Designing a nanobody against a PrtN family protein

A phenylalanine at the end of a helix, with a second beside it in the following loop, is the landmark of this site. It belongs to our target, a pyocin activator PrtN family protein from Roseobacteraceae.

Target sequence: MQTIFMLMGRYDARVMVPLEAVRQDFFPELSLNLLKTKTDSGEIPLVVTRLGSSQKSGRMVHVKDLADFLDEQVKKARTEARRKAA

Starting nanobody: QVQLAESGGGLVQPGGSLRLSCSASGGGAIFITMGWYRQAPGKQRELVASILLFLDSGTNYADSVKGRFTISRDNVEKRVYLEMNNLKPEDTAVYYCNAQGIRTDYWGQGTQVTVSS

The predicted pose of the binder on its target:
């Protein structure tokens, strides 16, 4: 099963999802503000888009960008499991 | 807050079997993997088995347990099992459940497995 299909099922086929929904699912240990900071800085290499020009405009994540990010984390996780053991 | 609970450890004779279980609770977090690590006294912690939760099943086993141990998952719940067959004295250790999130690993408190005559 491809990552994009899993995400479409979880987010009701939405193309853009709120960053808070992504936070709840994948970054429950971070506050929303901290996740904003880390994605803005590139520490977390997840692409985040603002819809609109105001500071009140919500931060959104395109499902394709989320899928790409998650696929990279799966690659890292396989490597890290061996490192944690060694 | 994510919490892991292990069960199924104990004392068993060589050649015997045990089934470990681990469940995750405390949120809607999605894990990339779950699995089992073990640590014997005076030794480093080592991977025993891991399984992908995120997509299709993918498994990884330490060479020392291949063919004897089987990891599986409950697709509906965040729960994994370790079936341990043909147990040997060198399998004696504390077994820790691990769940790997995007940035943070979660660990259980450990369950003792002792294989002795």
């Amino acid at each position: 099963m491809q990552t994009i299909f899993m995400l479409m099922g979880r987010y009701d086929a939405r193309v853009m999802v709120p960053l808070e929904a992504v936070r709840q699912d994948f970054f429950p240990e971070l506050s929303l503000n901290l996740l904003k900071t880390k994605t803005d800085s590139g520490e977390i290499p997840l692409v985040v888009t603002r819809l609109g020009s105001s500071q009140k405009s919500g931060r959104m994540v395109h499902v394709k960008d989320l899928a790409d990010f998650l696929d990279e984390q799966v690659k890292k996780a396989r490597t890290e499991a061996r490192r944690k053991a060694a | 807050q994510v919490q892991l609970a292990e069960s199924g450890g104990g004392l068993v004779q060589p050649g015997g079997s045990l089934r470990l279980s681990c469940s995750a609770s405390g949120g809607g977090a999605i894990f990339i993997t779950m699995g089992w690590y073990r640590q014997a006294p005076g030794k480093q912690r080592e991977l025993v088995a891991s399984i992908l939760l995120f997509l299709d099943s993918g498994t990884n086993y330490a060479d020392s347990v291949k063919g004897r141990f089987t990891i599986s998952r409950d697709n509906v719940e965040k729960r994994v099992y370790l079936e341990m067959n043909n147990l040997k004295p060198e399998d004696t250790a504390v077994y820790y459940c691990n769940a790997q999130g995007i940035r943070t690993d979660y660990w259980g408190q450990g369950t003792q497995v002792t294989v002795s005559s």

All structures, and the effect of every replacement, are inferred by computation rather than measured. Residues are numbered sequentially along each chain, without an antibody scheme. Replacements are always in the nanobody, and each candidate is built on and compared with the baseline, the best design so far.

1. We begin with leucine in place of Arg103, in the binding loop CDR3. The starting design has no reliable placement, so the arginine has no assignable partners. The predicted outcome is a gain of affinity. The leucine settles against target Phe27, Glu29, Leu30 and Ile44, a largely nonpolar patch that probably suits hydrocarbon better than a charged group. This becomes the baseline.

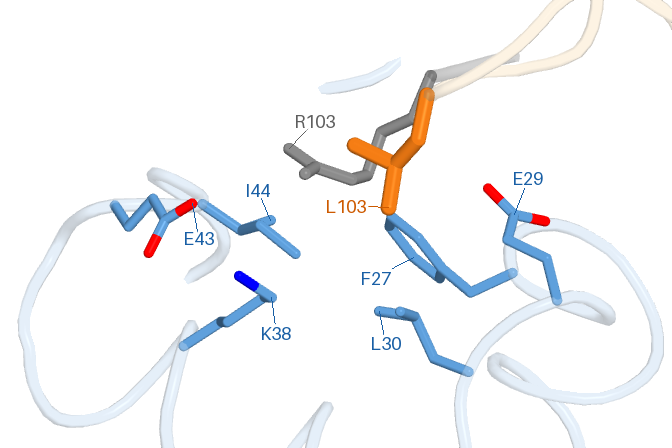
Leucine (new, orange) in place of Arg103 (old, gray), with target residues in blue, including Phe27, Leu30 and Ile44. Dashes in these pictures mark polar contacts in a single prediction; a bond that most other predictions lack is treated as absent in the text.

2. Next comes histidine in place of Ile102, a CDR3 residue lying against target Phe26, Phe27, Phe69 and Gln73. This makes for a far worse predicted binder. The nanobody can no longer be placed with confidence, plausibly because a polar ring is costly to bury among phenylalanines. Isoleucine stays.

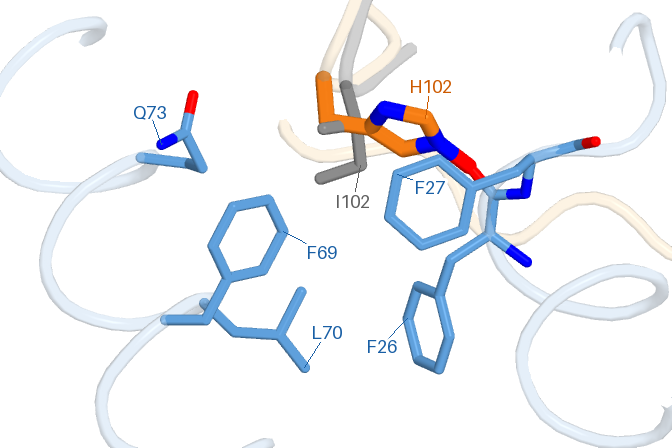
Histidine in place of Ile102, with target Phe26, Phe27 and Phe69.

3. In CDR1, take phenylalanine in place of Ile30, which contacts target Arg10, Asp25 and Phe26 and shares a backbone hydrogen bond with Asp25. The computed binding outcome, compared with the baseline, is a gain. The ring rests on target Phe26 and the pose shifts: nanobody Tyr37 meets target Ala85, while nanobody Arg45 and Asn98 hydrogen-bond to target Lys84. Aromatic packing, the new seating or both may be responsible. We carry Phe30 forward.

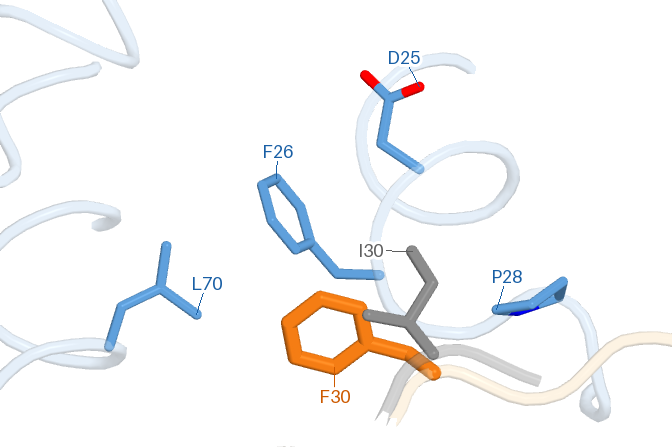
Phenylalanine in place of Ile30 near target Asp25 and Phe26, with the old binder laid onto the new pose.

4. In CDR2, consider proline in place of Leu55, which leans on target Met6. This candidate looks like a step backward in predicted binding. Proline meets target Val74 instead, and the nanobody moves, trading its Arg45 and Asn98 hydrogen bonds to target Lys84 for one from Tyr37. Proline's restricted backbone may seat the loop less well in this design. The baseline stands.

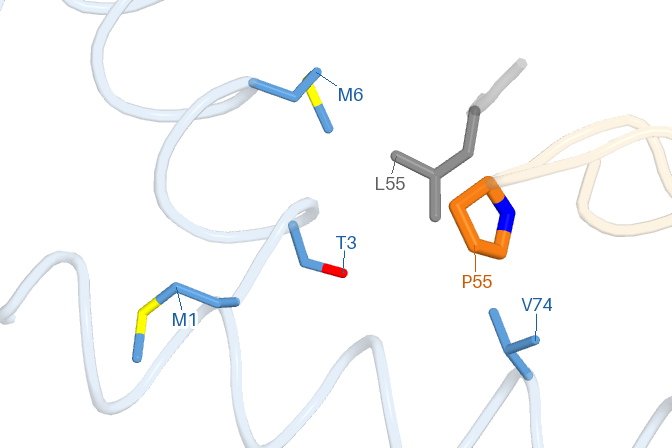
Proline in place of Leu55, with target Met6 and Val74.

5. This candidate has histidine in place of Gly28 in CDR1 and tyrosine in place of Asp105 in CDR3. The glycine grazes target Pro28 and Glu29; the aspartate forms a salt bridge with target Lys84. In modelled binding, the pair falls behind the baseline. Histidine only brushes target Gln24 and Pro28, and tyrosine target Glu80 and Lys84. Losing the charge pair is a plausible cost, but the two effects cannot be separated. Neither replacement is kept.

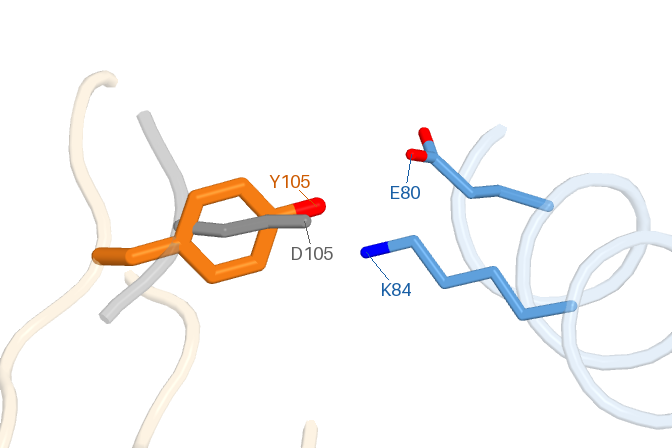
Tyrosine in place of Asp105, with target Glu80 and Lys84.

6. Now take arginine in place of Ala29, a CDR1 residue in faint contact with target Pro28 and Glu29. The variant is expected to lose affinity. Its backbone gains a hydrogen bond to that of target Asp25, but the pose shifts and nanobody Arg45 and Asn98 lose their bonds to target Lys84. The rearrangement may cost more than the new contacts return. Alanine stays.

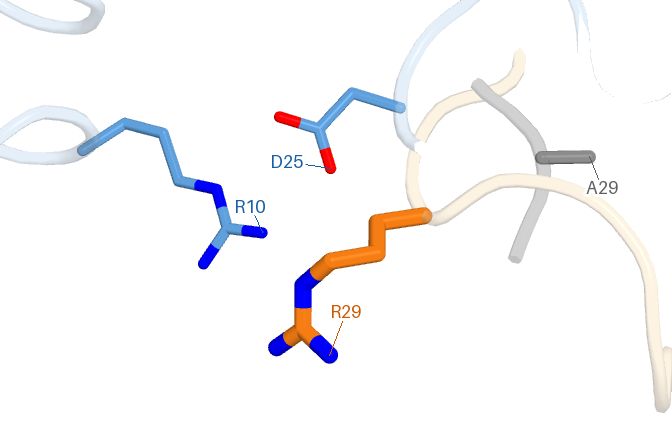
Arginine in place of Ala29 near target Arg10 and Asp25, with the old binder laid onto the new pose.

7. Here we have arginine in place of Gly28 and leucine in place of Ile102. The glycine skims target Pro28 and Glu29, while the isoleucine sits against target Phe27 and Phe69. The prediction is essentially no change in affinity. Arginine lies against target Pro28, and leucine reaches target Phe26, Phe27, Phe69, Leu70 and Gln73. Wider contact brings no evident net benefit, and the contacts do not say why. The baseline is unchanged.

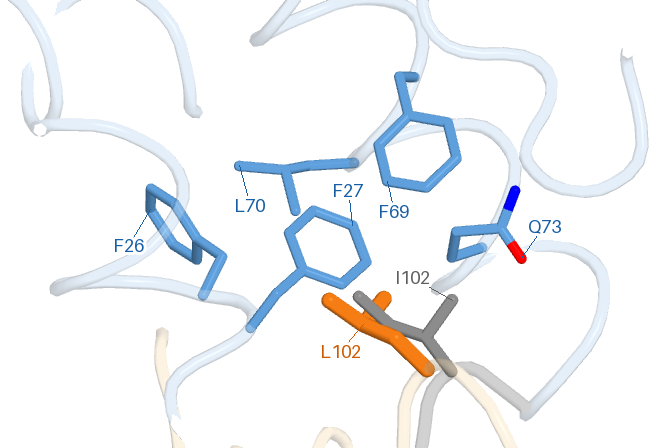
Leucine in place of Ile102, with target Phe26, Phe27, Phe69, Leu70 and Gln73.

8. Consider aspartate in place of Phe30, whose ring rests on target Phe26. The result is a much poorer binder by prediction, with no dependable pose. A short carboxylate prefers water and probably cannot stand in for a broad nonpolar face. Phenylalanine remains.

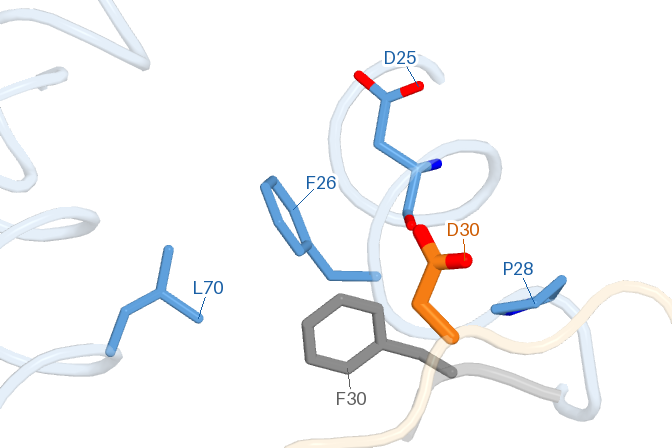
Aspartate in place of Phe30 near target Asp25 and Phe26, with the variant laid onto the baseline's pose.

9. Next is isoleucine in place of Gly28, which scarcely reaches target Pro28 and Glu29. Set against the baseline, the computed binding outcome is a loss. Isoleucine does engage target Pro28, but the pose moves, parting nanobody Tyr37 from target Ala85 and nanobody Leu52 from target Val74. A local contact seems to be paid for elsewhere, and the replacement is dropped.

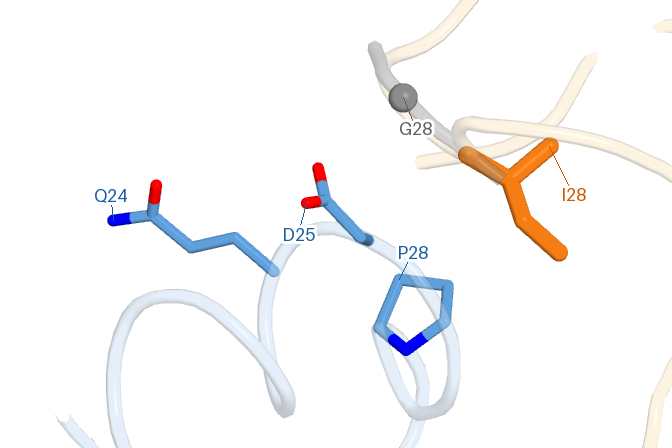
Isoleucine in place of Gly28 near target Gln24, Asp25 and Pro28, with the old binder laid onto the new pose.

10. This candidate combines tryptophan in place of Leu55, which touches target Met6, with arginine in place of Leu103, which touches target Leu30 and Ile44. It looks like a large step backward in predicted affinity. In a shifted pose, tryptophan hydrogen-bonds to target Thr3 and meets Val74. Arginine forms salt bridges with target Glu29 and Glu43 but lies near the target's positive Lys38. Repulsion, the cost of shedding water or tryptophan's bulk could outweigh the new bonds; we cannot blame either replacement alone. Both leucines stay.

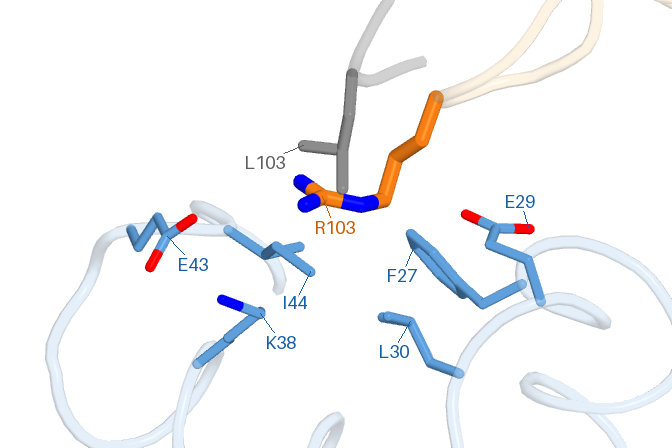
Arginine in place of Leu103, with target Glu29, Lys38, Glu43 and Ile44.

11. Within CDR1, take lysine in place of Gly28 and methionine in place of Thr33. Both old residues make only glancing contact, glycine with target Pro28 and Glu29, threonine with target Ala77. In terms of modelled binding, this is an improvement over the baseline. Lysine lies along target Pro28, and methionine reaches target Ala77 and Arg78. Long, flexible side chains may close gaps at both spots, though their shares are unknown. Both enter the baseline.

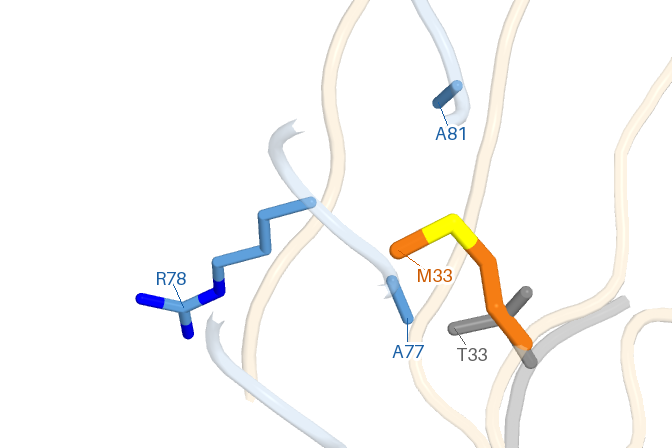
Methionine in place of Thr33, with target Ala77, Arg78 and Ala81.

12. Now come leucine in place of Ile32 in CDR1 and leucine in place of Ile102. The first isoleucine contacts target Gln73, Val74 and Ala77, the second target Phe27, Phe69 and Gln73. The variant is expected to gain affinity. Leu32 retains target Gln73 and Val74, while Leu102 gives up target Phe69 and adds Phe26 and Leu70. Nanobody Tyr37 also gains a hydrogen bond to target Lys84. Since leucine and isoleucine are isomers, shape is the likely explanation, although neither replacement is tested alone. We keep both.

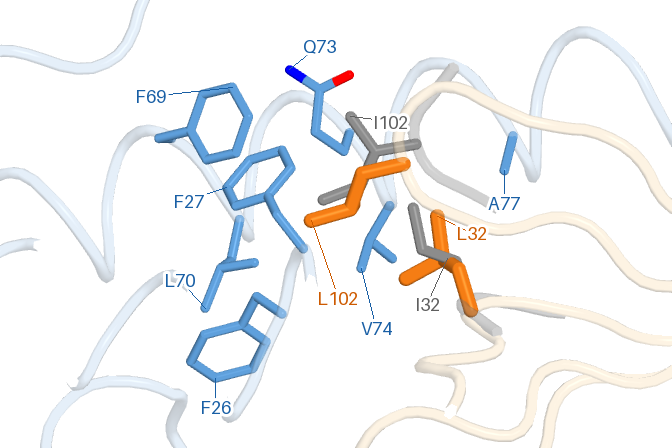
Leucines in place of Ile32 and Ile102, with target Phe26, Phe27, Leu70, Gln73 and Val74.

13. On this baseline we revisit proline in place of Leu55, which now contacts target Thr3 and Met6. The predicted outcome is about the same affinity. Proline touches target Met6 and Val74, and nanobody Asp56 gains a salt bridge with target Arg78, perhaps offsetting the contacts nanobody Leu32 and Phe54 lose with Val74. Compare candidate 4: a replacement's effect depends on its surroundings. Leucine is retained.

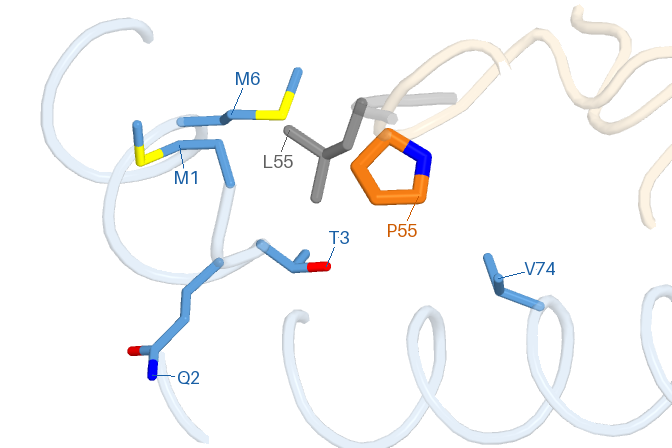
Proline in place of Leu55, with target Thr3, Met6 and Val74.

14. Next comes leucine in place of Lys28, which lies along target Pro28. This makes for a far weaker binder in the prediction. Leucine hardly reaches the proline. Lysine's length or charge may matter, but so small a contact change does not explain so large a loss. Lysine stays.

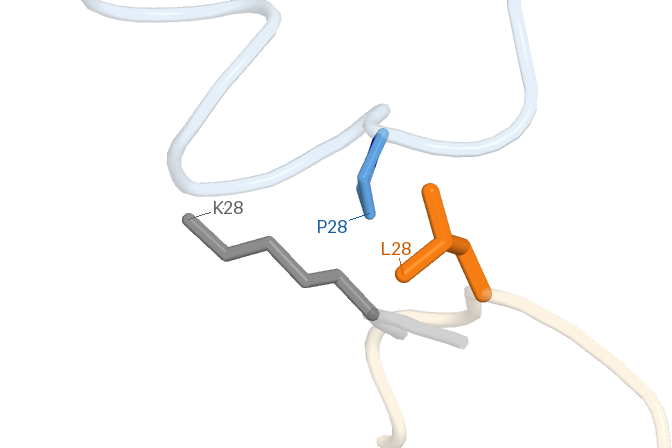
Leucine in place of Lys28, with target Pro28.

15. Take glutamate in place of Asp56 in CDR2 and tyrosine in place of Leu103. The aspartate grazes target Met1 and Arg78; the leucine nestles against target Phe27, Leu30 and Ile44. Relative to the baseline, the computed binding outcome is a loss. Glutamate finds no lasting partner, and tyrosine keeps target Phe27 and Ile44 but misses Leu30. A flat ring may fit this patch less well, though either replacement could be responsible. Neither is adopted.

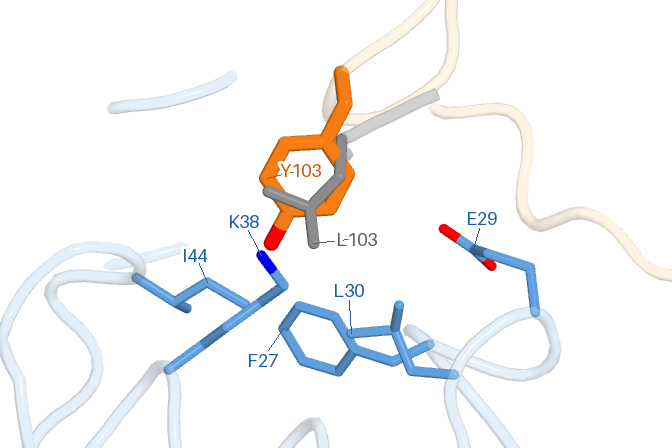
Tyrosine in place of Leu103, with target Phe27, Leu30 and Ile44.

16. This candidate has tyrosine in place of Phe30, which rests on target Phe26, and histidine in place of Tyr106, a CDR3 residue brushing target Glu29. It looks like a step backward in modelled binding. Tyr30 contacts target Phe26 and Pro28, His106 has no steady partner, and nanobody Tyr37 loses its hydrogen bond to target Lys84. The added hydroxyl or the altered CDR3 might disturb the seating. The baseline holds.

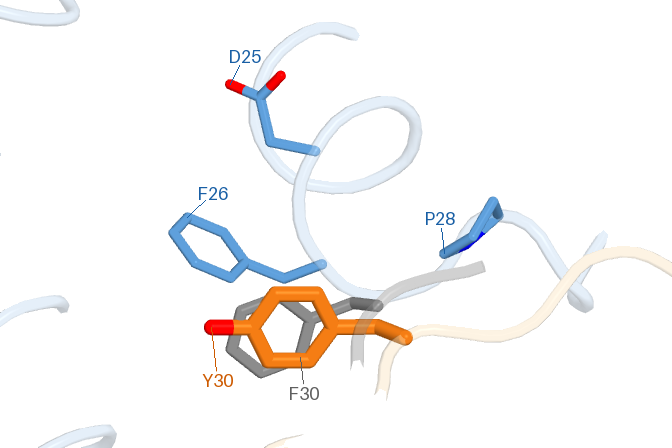
Tyrosine in place of Phe30, with target Asp25, Phe26 and Pro28.

17. Consider serine in place of Phe30, the partner of target Phe26. In predicted binding, this falls far below the baseline. Serine still touches that ring, but a small polar side chain presumably covers much less of it. Nanobody Met33 also loses target Ala81, and contacts around target Lys84 rearrange. Phenylalanine is kept.

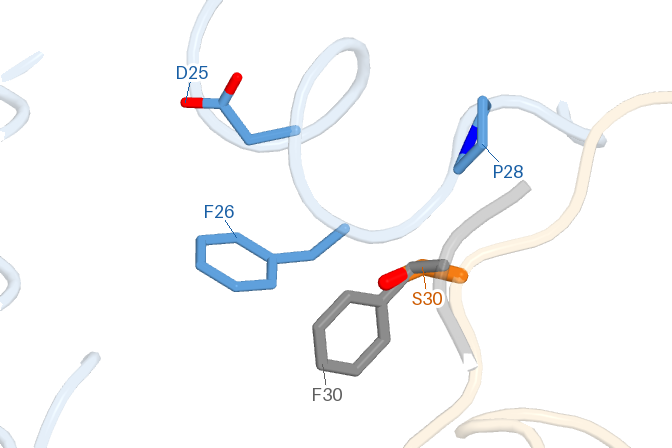
Serine in place of Phe30, with target Asp25, Phe26 and Pro28.

The best design overall is candidate 12, which differs from the start by carrying Lys28, Phe30, Leu32, Met33, Leu102 and Leu103. It is predicted to bind far better than the starting nanobody, with moderate confidence in the modelled interface.

Final nanobody: QVQLAESGGGLVQPGGSLRLSCSASGGKAFFLMMGWYRQAPGKQRELVASILLFLDSGTNYADSVKGRFTISRDNVEKRVYLEMNNLKPEDTAVYYCNAQGLLTDYWGQGTQVTVSS

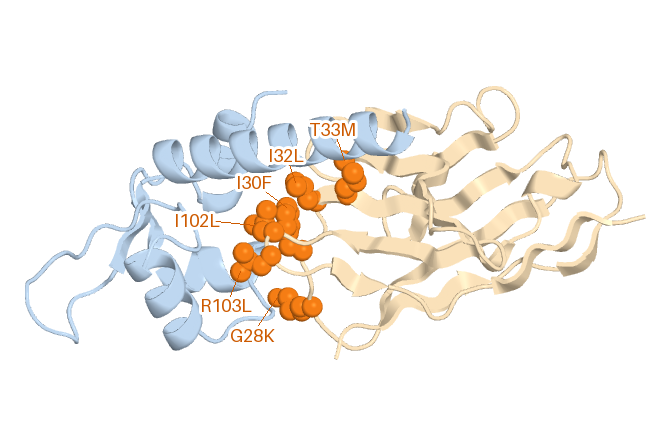
The final complex, with the target pale blue, the nanobody pale orange and side chains that differ from the start as orange spheres.

What does this target want? The predictions favor nonpolar cover around its Phe26 and Phe27. That means phenylalanine at nanobody position 30 against target Phe26, a branched aliphatic residue at 102 against both rings, and leucine at 103 against target Phe27, Leu30 and Ile44. Beside target Pro28, they favor lysine at nanobody position 28.

Along the target helix running from Gln73 to Ala85, the favored design places Leu32 and Met33, each supported only as part of a pair, followed by framework Tyr37, Leu47 and Asn60, which supply packing and hydrogen bonds. Its hydrophobic Phe54 and Leu55 cover target Thr3 and Met6.

The predictions argue against small polar or acidic residues at nanobody position 30, histidine at 102, arginine at 29 or 103, and leucine or isoleucine at 28. Proline at 55 is at best neutral. They also favor judging the interface as a whole, since a new salt bridge or hydrogen bond can accompany weaker predicted binding.